Substitutions in a nanobody directed at a DUF3842 protein

The site on this DUF3842 domain-containing protein from Bacillota poses a problem of mixed chemistry. Helix, strand and loop lie side by side, presenting small aliphatic groups and exposed backbone among acidic and basic side chains. A binder must cover the nonpolar patches while compensating the polar groups that it takes away from water.

The target sequence is MSILVVDGMGGGLGAQIIMQTRNLMPEREIIAAGTNSTATTNMVKAGATKGATGVNAIKVCLRNAECIIGPLGIILADAMLGEITPEIACLIGSATMPKVLVPVSHKDIDIIGLQENLTMSDLIKKAVKKVKEKVEKS

The starting binder, a nanobody (VHH) of 114 residues, is QVQLVESGGGLVQAEGSLRLSCLVSGDTDGFYPMGWYRQAPGKQREFVARIFADGGTGYADSVRGRFTISKDNSKKTLYLQMGSLQPEDTAVYYCRLFGFSDYWGQGTQVTVSS

Predicted complex (target, then binder):
């Protein structure tokens, strides 16, 4: 069972997630699934155990994921300039394992209840701590 | 292609020390994470230690404080310094290089006698 990190575009947020996850849970297998090869490469360089690219890779990696983490956009169809296809958003959004999503700004989406003074680093730290809680409640 | 060759295993008494080496040959440009795993008889292979490109490290709880992972990029060698060895540390130790490719060494036997 693994922690699945999904990201697109440059993979920057995914890479930051992986760095904090590998430090907090160094024994966990971390799978990076990018929507493009640049995102995957950057996530692997940040310390993912394995990386793979594309919709079929995401589909396969979901089968063994104990928790999914990534930017909110990974469940939003047409997010990331279209790199999050409707199929990808559906695969992730309908999956039954826990999902921990980092809220980033998205066109036409307002999220009520966000704390205004949190940095992206703070959000990622909170997200990774939540992942740890989810995977340790076997 | 990349090859990983472990050495430094052997028989050691409890509370003893051992240093494992993993020589990396071939083109490894872009491969940053490396680690050590071990497999005791009748058990699944388990994580021991990892080192990342930025020098960050992580350890299994069972070895934290006793084992130290390090890497010498100029010698293309990964190390595992093992101290305060116990019989439960008896296993075949494997070097691993992660990423888009997943490379394993052949393993080196470590036997800790009581």
């Amino acid at each position: 069972m693994s922690i699945l990190v999904v990201d697109g575009m440059g993979g920057g947020l995914g890479a930051q997630i992986i760095m904090q996850t590998r430090n907090l849970m160094p024994e966990r297998e971390i799978i990076a699934a990018g929507t493009n090869s640049t995102a995957t490469t950057n996530m692997v360089k940040a310390g993912a155990t394995k990386g793979a690219t594309g919709v079929n890779a995401i589909k396969v990696c979901l089968r063994n994921a104990e928790c999914i983490i990534g930017p909110l956009g990974i469940i939003l169809a047409d997010a990331m300039l279209g790199e999050i296809t409707p199929e990808i958003a559906c695969l992730i959004g309908s999956a039954t394992m826990p999902k921990v999503l980092v809220p980033v700004s998205h066109k036409d989406i307002d999220i009520i209840g966000l704390q205004e003074n949190l940095t992206m680093s703070d959000l990622i730290k909170k997200a990774v701590k939540k992942v740890k809680e989810k995977v340790e409640k076997s | 292609q990349v090859q990983l060759v472990e050495s430094g295993g052997g028989l050691v008494q409890a509370e003893g020390s051992l240093r494992l080496s993993c020589l990396v040959s071939g083109d490894t440009d872009g491969f940053y994470p490396m680690g050590w795993y071990r497999q005791a008889p009748g058990k699944q292979r388990e994580f021991v230690a990892r080192i990342f490109a930025d020098g960050g490290t992580g350890y299994a709880d069972s070895v934290r404080g006793r084992f130290t992972i390090s890497k010498d990029n100029s010698k293309k060698t990964l190390y595992l310094q093992m101290g305060s060895l116990q019989p439960e540390d008896t296993a075949v130790y494997y070097c691993r290089l992660f990423g888009f490719s997943d490379y394993w060494g052949q393993g080196t036997q470590v036997t800790v006698s009581s």

Numbering is sequential along each chain, with no antibody scheme. All structures and effects on binding are a model's estimates, presumably reasonable but never measured. Each design is made from, and compared with, the best so far, called the working design.

With Gly99→Ser in the binder's CDR3, predicted binding moves downward. The glycine forms a backbone-to-backbone hydrogen bond with target Thr49. The serine design has no reliable pose, so its contacts cannot explain the decline, and the starting sequence remains the working design.

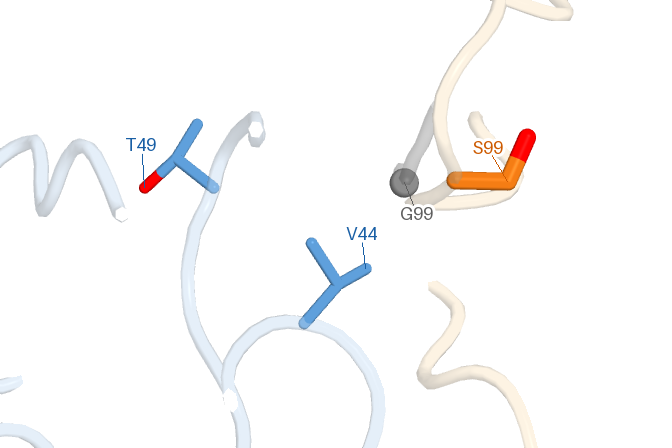
Gly99→Ser near target Val44 and Thr49, with the old side chain in gray, the new one in orange and target residues in blue. Dashes in these pictures mark polar contacts in a single prediction; the discussion ignores those that don't recur across predictions.

Gly56→Asn, in CDR2, gives essentially no change in computed affinity. The glycine grazes target Arg22, and the asparagine only grazes Arg22 and Asn23, while binder Phe100 loses its packing against target Thr40. The added amide seems too peripheral to matter and is not retained.

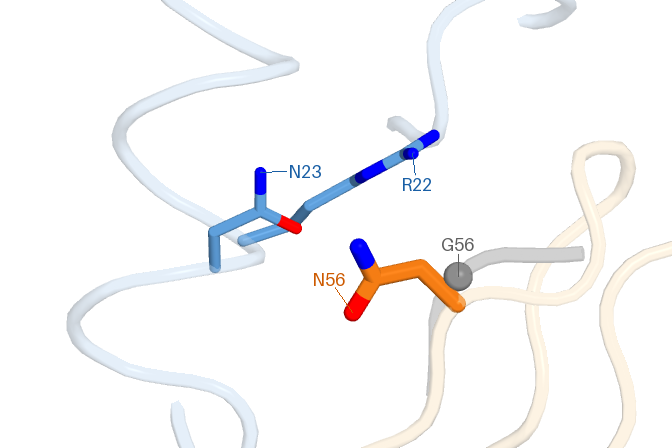
Gly56→Asn beside target Arg22 and Asn23.

Tyr32→Glu in CDR1 together with Gly58→Ile in CDR2 is a predicted regression. The original residues lie at the fringe of the interface, near target Lys45 and Pro26 respectively. The new design has no dependable pose, and the effects of the added charge and the added bulk cannot be separated. Both are discarded.

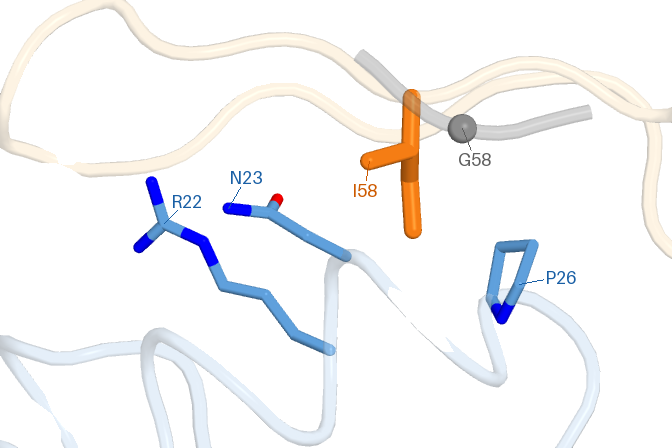
Gly58→Ile with target Arg22, Asn23 and Pro26.

Asp54→Tyr, in CDR2, is expected to make the binder hold the target far less tightly. The aspartate forms a salt bridge with Arg22 on a target helix, and with tyrosine no convincing complex emerges. A bulky, neutral ring presumably cannot replace a carboxylate opposite the arginine's positive charge, so Asp54 stays.

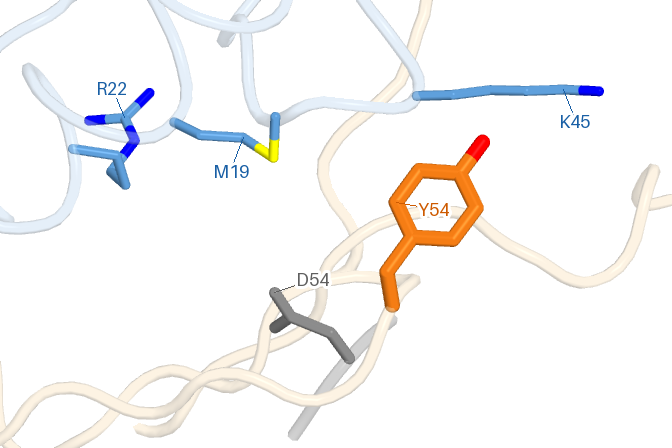
Asp54→Tyr with target Met19, Arg22 and Lys45.

Pro33→Asn, in CDR1, likely favors complex formation. Proline rests against target Gly47, whereas asparagine hydrogen bonds to the backbone of target Val44. Proline has no hydrogen-bond donor, and the amide plausibly satisfies an exposed carbonyl near the end of the helix. Although binder Phe100 loses contact with target Thr40, this becomes the working design.

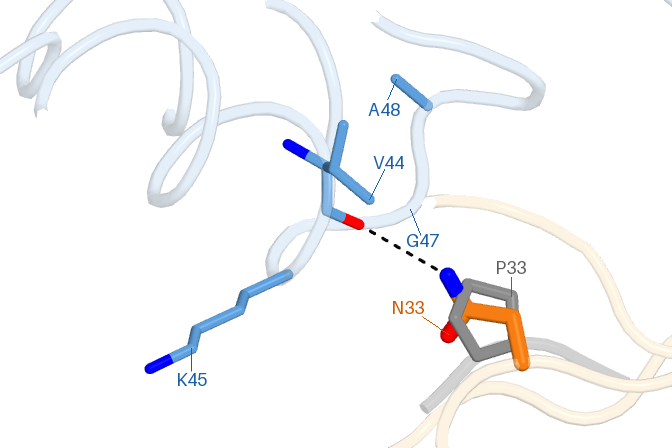
Pro33→Asn among target Val44, Lys45, Gly47 and Ala48.

After Phe100→Trp in CDR3, modelled binding falls. Phenylalanine lies against the target helix at Thr41, Val44 and Lys45, while tryptophan covers Thr40, Thr41 and Val44. The larger ring still finds the helix but may fit it less well, a difference that these contacts do not resolve. Phenylalanine is kept.

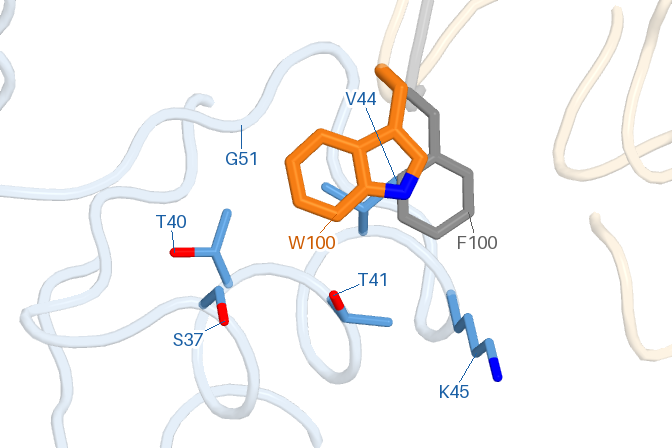
Phe100→Trp with target Ser37, Thr40, Thr41, Val44, Lys45 and Gly51.

Gly99→Ser, now in the presence of Asn33, yields about the same predicted affinity as the working design. The backbone bond to target Thr49 gives way to light contact with Val44, Thr49 and Lys50. Binder Phe100 regains target Thr40, but binder Arg50 loses a salt bridge to target Glu29, and these changes may cancel. Serine is not adopted, although its earlier cost evidently depends on context.

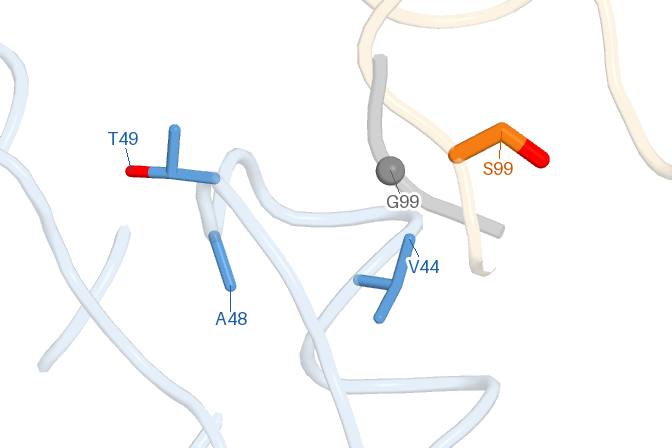
Gly99→Ser with target Val44, Ala48 and Thr49.

Tyr59→Phe, in CDR2, represents no real change in the prediction. Either ring merely brushes target Pro26, which suggests that the hydroxyl contributes little. Tyr59 remains.

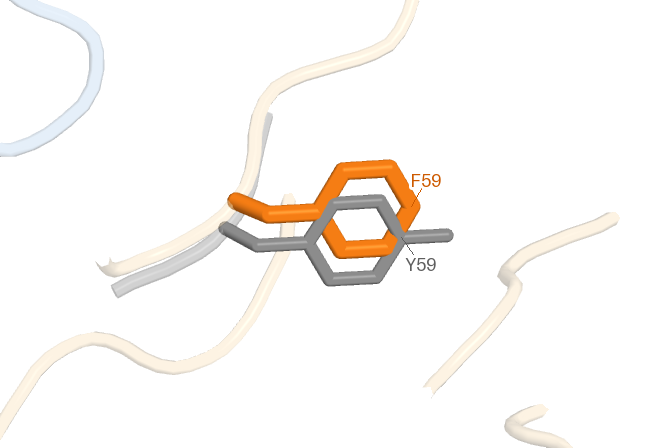
Tyr59→Phe, with no target residue near enough to be drawn.

Gly99→Ser combined with Asp102→Ser, both in CDR3, is predicted to make the binder grip far more tightly. Ser99 again trades the backbone bond for light contacts, now extending to target Gly51. Ser102 gives up the salt bridge to target Lys50 and only skims that residue and Thr49. Elsewhere, binder Asn33 adds a hydrogen bond to the backbone of target Lys45, and Phe100 recovers target Thr40. Binder Arg50 leaves target Glu29 and the backbone of Pro26 and Arg28 to bond with the backbone of Gly47.

Since Ser99 alone is neutral in this background, the gain appears to require Ser102, either by itself or in concert with Ser99. Releasing the salt bridge may let the binder settle more favorably against the helix. Both serines enter the working design.

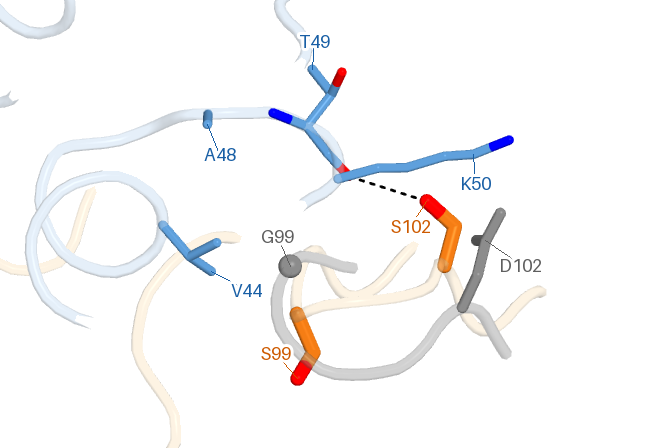
Gly99→Ser and Asp102→Ser with target Val44, Ala48, Thr49 and Lys50.

Ser99→Thr likely promotes association further. Threonine makes the same glancing contacts with target Val44, Thr49, Lys50 and Gly51, but binder Arg96 gains a hydrogen bond to the backbone of Thr49. The β-branched side chain may act indirectly, by steadying CDR3 in a suitable conformation. Thr99 is carried forward.

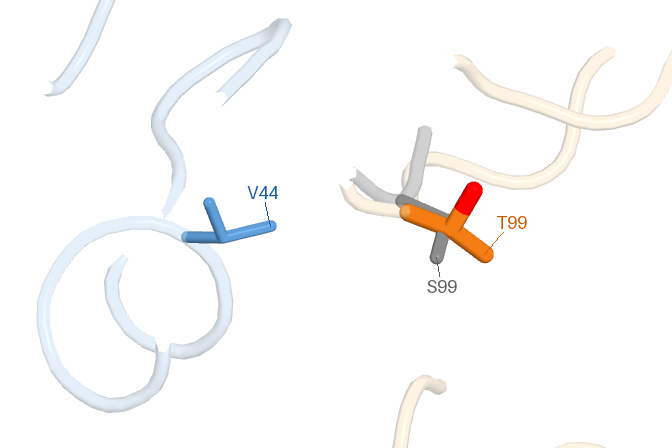
Ser99→Thr beside target Val44.

With Phe100→Leu, computed binding drops sharply. Phenylalanine by now packs against target Thr40, Thr41, Val44 and Gly51 and shares a backbone hydrogen bond with Gly51. Leucine preserves only the Gly51 interactions. Binder Phe31 also comes away from target Val44 and Lys45, and binder Arg96 loses its bond to Thr49 and lies near the like charge of target Lys50. Taken with the tryptophan result, this suggests that the helix face suits the size and flat shape of a phenyl ring, which is retained.

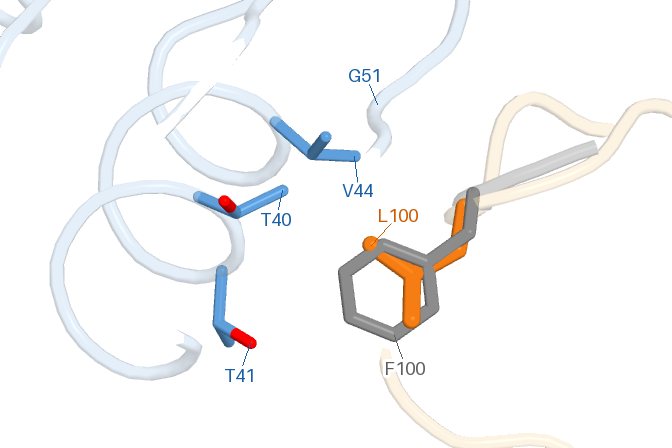
Phe100→Leu with target Thr40, Thr41, Val44 and Gly51.

Tyr59→Asn with Ser102→Lys brings a large loss in predicted affinity. In the working design Tyr59 is marginal to target Pro26, while Ser102 hydrogen bonds to the backbone of target Thr49. No credible pose is found for the pair. A lysine might be repelled by target Lys50, but the loss of the ring at binder position 59 could also contribute. Neither is kept.

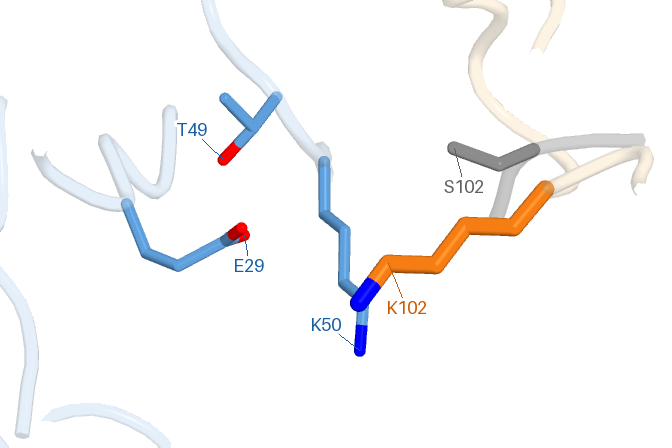
Ser102→Lys, laid onto the earlier design's pose, with target Glu29, Thr49 and Lys50.

Asn33→Leu with Phe98→Asp, the latter in CDR3, is a severe setback according to the model. Asn33 bonds to the backbone of target Val44 and Lys45, and Phe98 lies against target Thr49. Leucine cannot make those side-chain hydrogen bonds, and aspartate puts a charge in place of a nonpolar ring. Either could explain why no stable pose is predicted, and both are dropped.

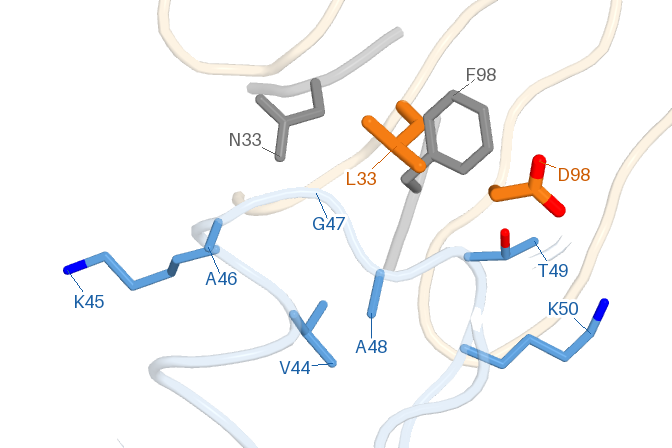
Asn33→Leu and Phe98→Asp along the target segment from Val44 to Lys50.

Phe98→Tyr is expected to loosen the binder's hold. The ring still sits on target Thr49, but binder Asn33 loses its bond to the backbone of target Lys45, and binder Arg96 its bond to that of Thr49. Accommodating the hydroxyl perhaps shifts the binder enough to disturb both, so Phe98 stays.

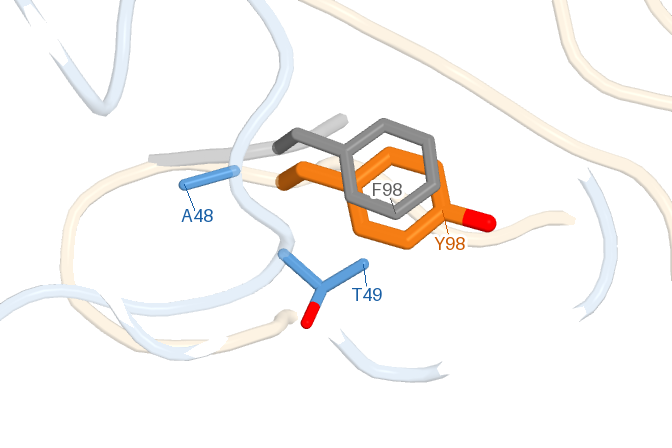
Phe98→Tyr beside target Ala48 and Thr49.

Asp29→Ile in CDR1 with Phe98→Trp likely disfavors complex formation strongly. Asp29 has no persistent target contact, whereas Phe98 covers target Thr49, and the new design lacks a trustworthy pose. Crowding by the larger ring would be consistent with the tyrosine result, although the isoleucine could instead alter CDR1. The working design is unchanged.

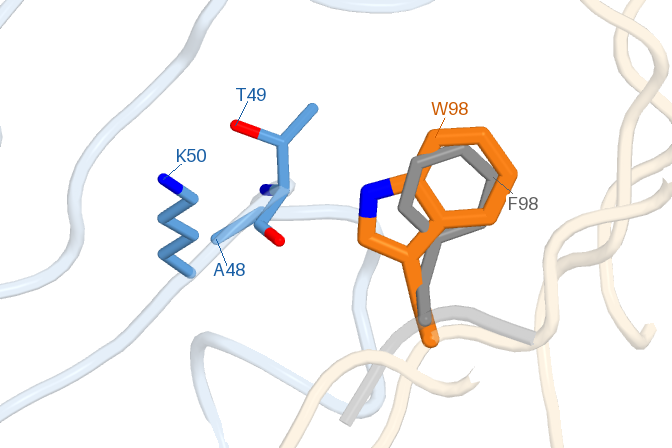
Phe98→Trp, laid onto the earlier design's pose, with target Ala48, Thr49 and Lys50.

The best design overall therefore carries Pro33→Asn, Gly99→Thr and Asp102→Ser. It is predicted to bind far better than the starting nanobody, with a confidently modelled interface.

Its sequence is QVQLVESGGGLVQAEGSLRLSCLVSGDTDGFYNMGWYRQAPGKQREFVARIFADGGTGYADSVRGRFTISKDNSKKTLYLQMGSLQPEDTAVYYCRLFTFSSYWGQGTQVTVSS

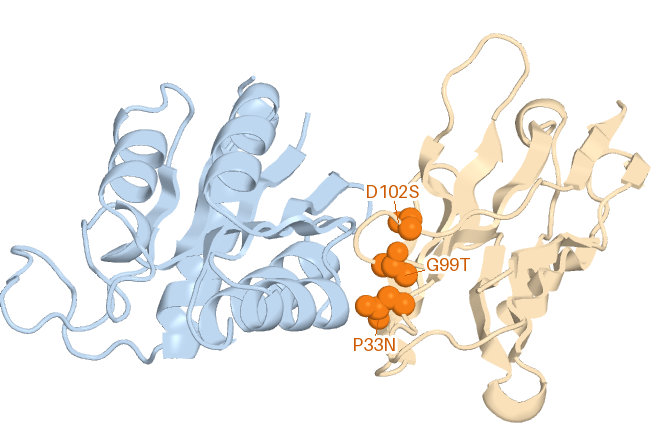
The final complex, with the target in pale blue, the binder in pale orange and the side chains that differ from the start as orange spheres.

For this target, the predictions favor aromatic packing supported by hydrogen bonds to exposed backbone. Binder Phe100 covers the helix at target Thr40, Thr41 and Val44, and Phe98 covers Thr49. Binder Asn33 supplies an amide to the backbone of target Val44 and Lys45, while Arg96 and a small, neutral Ser102 engage the backbone of Thr49, with threonine preferred to serine at binder position 99. An acidic residue at binder position 54 answers target Arg22, and Arg96 pairs with target Glu29. The binder's Phe31, Phe47, Arg50 and Phe52 complete the interface, although none is tested by substitution.

The predictions argue against tryptophan or leucine at binder position 100, tyrosine at 98 and replacing the carboxylate at 54 with a ring. With less certainty, because the evidence comes from paired substitutions, they also discourage either charge at 102, leucine at 33, and aspartate or tryptophan at 98. A salt bridge to target Lys50 appears dispensable, and the modest changes at peripheral binder positions 56 and 59 offer no predicted gain.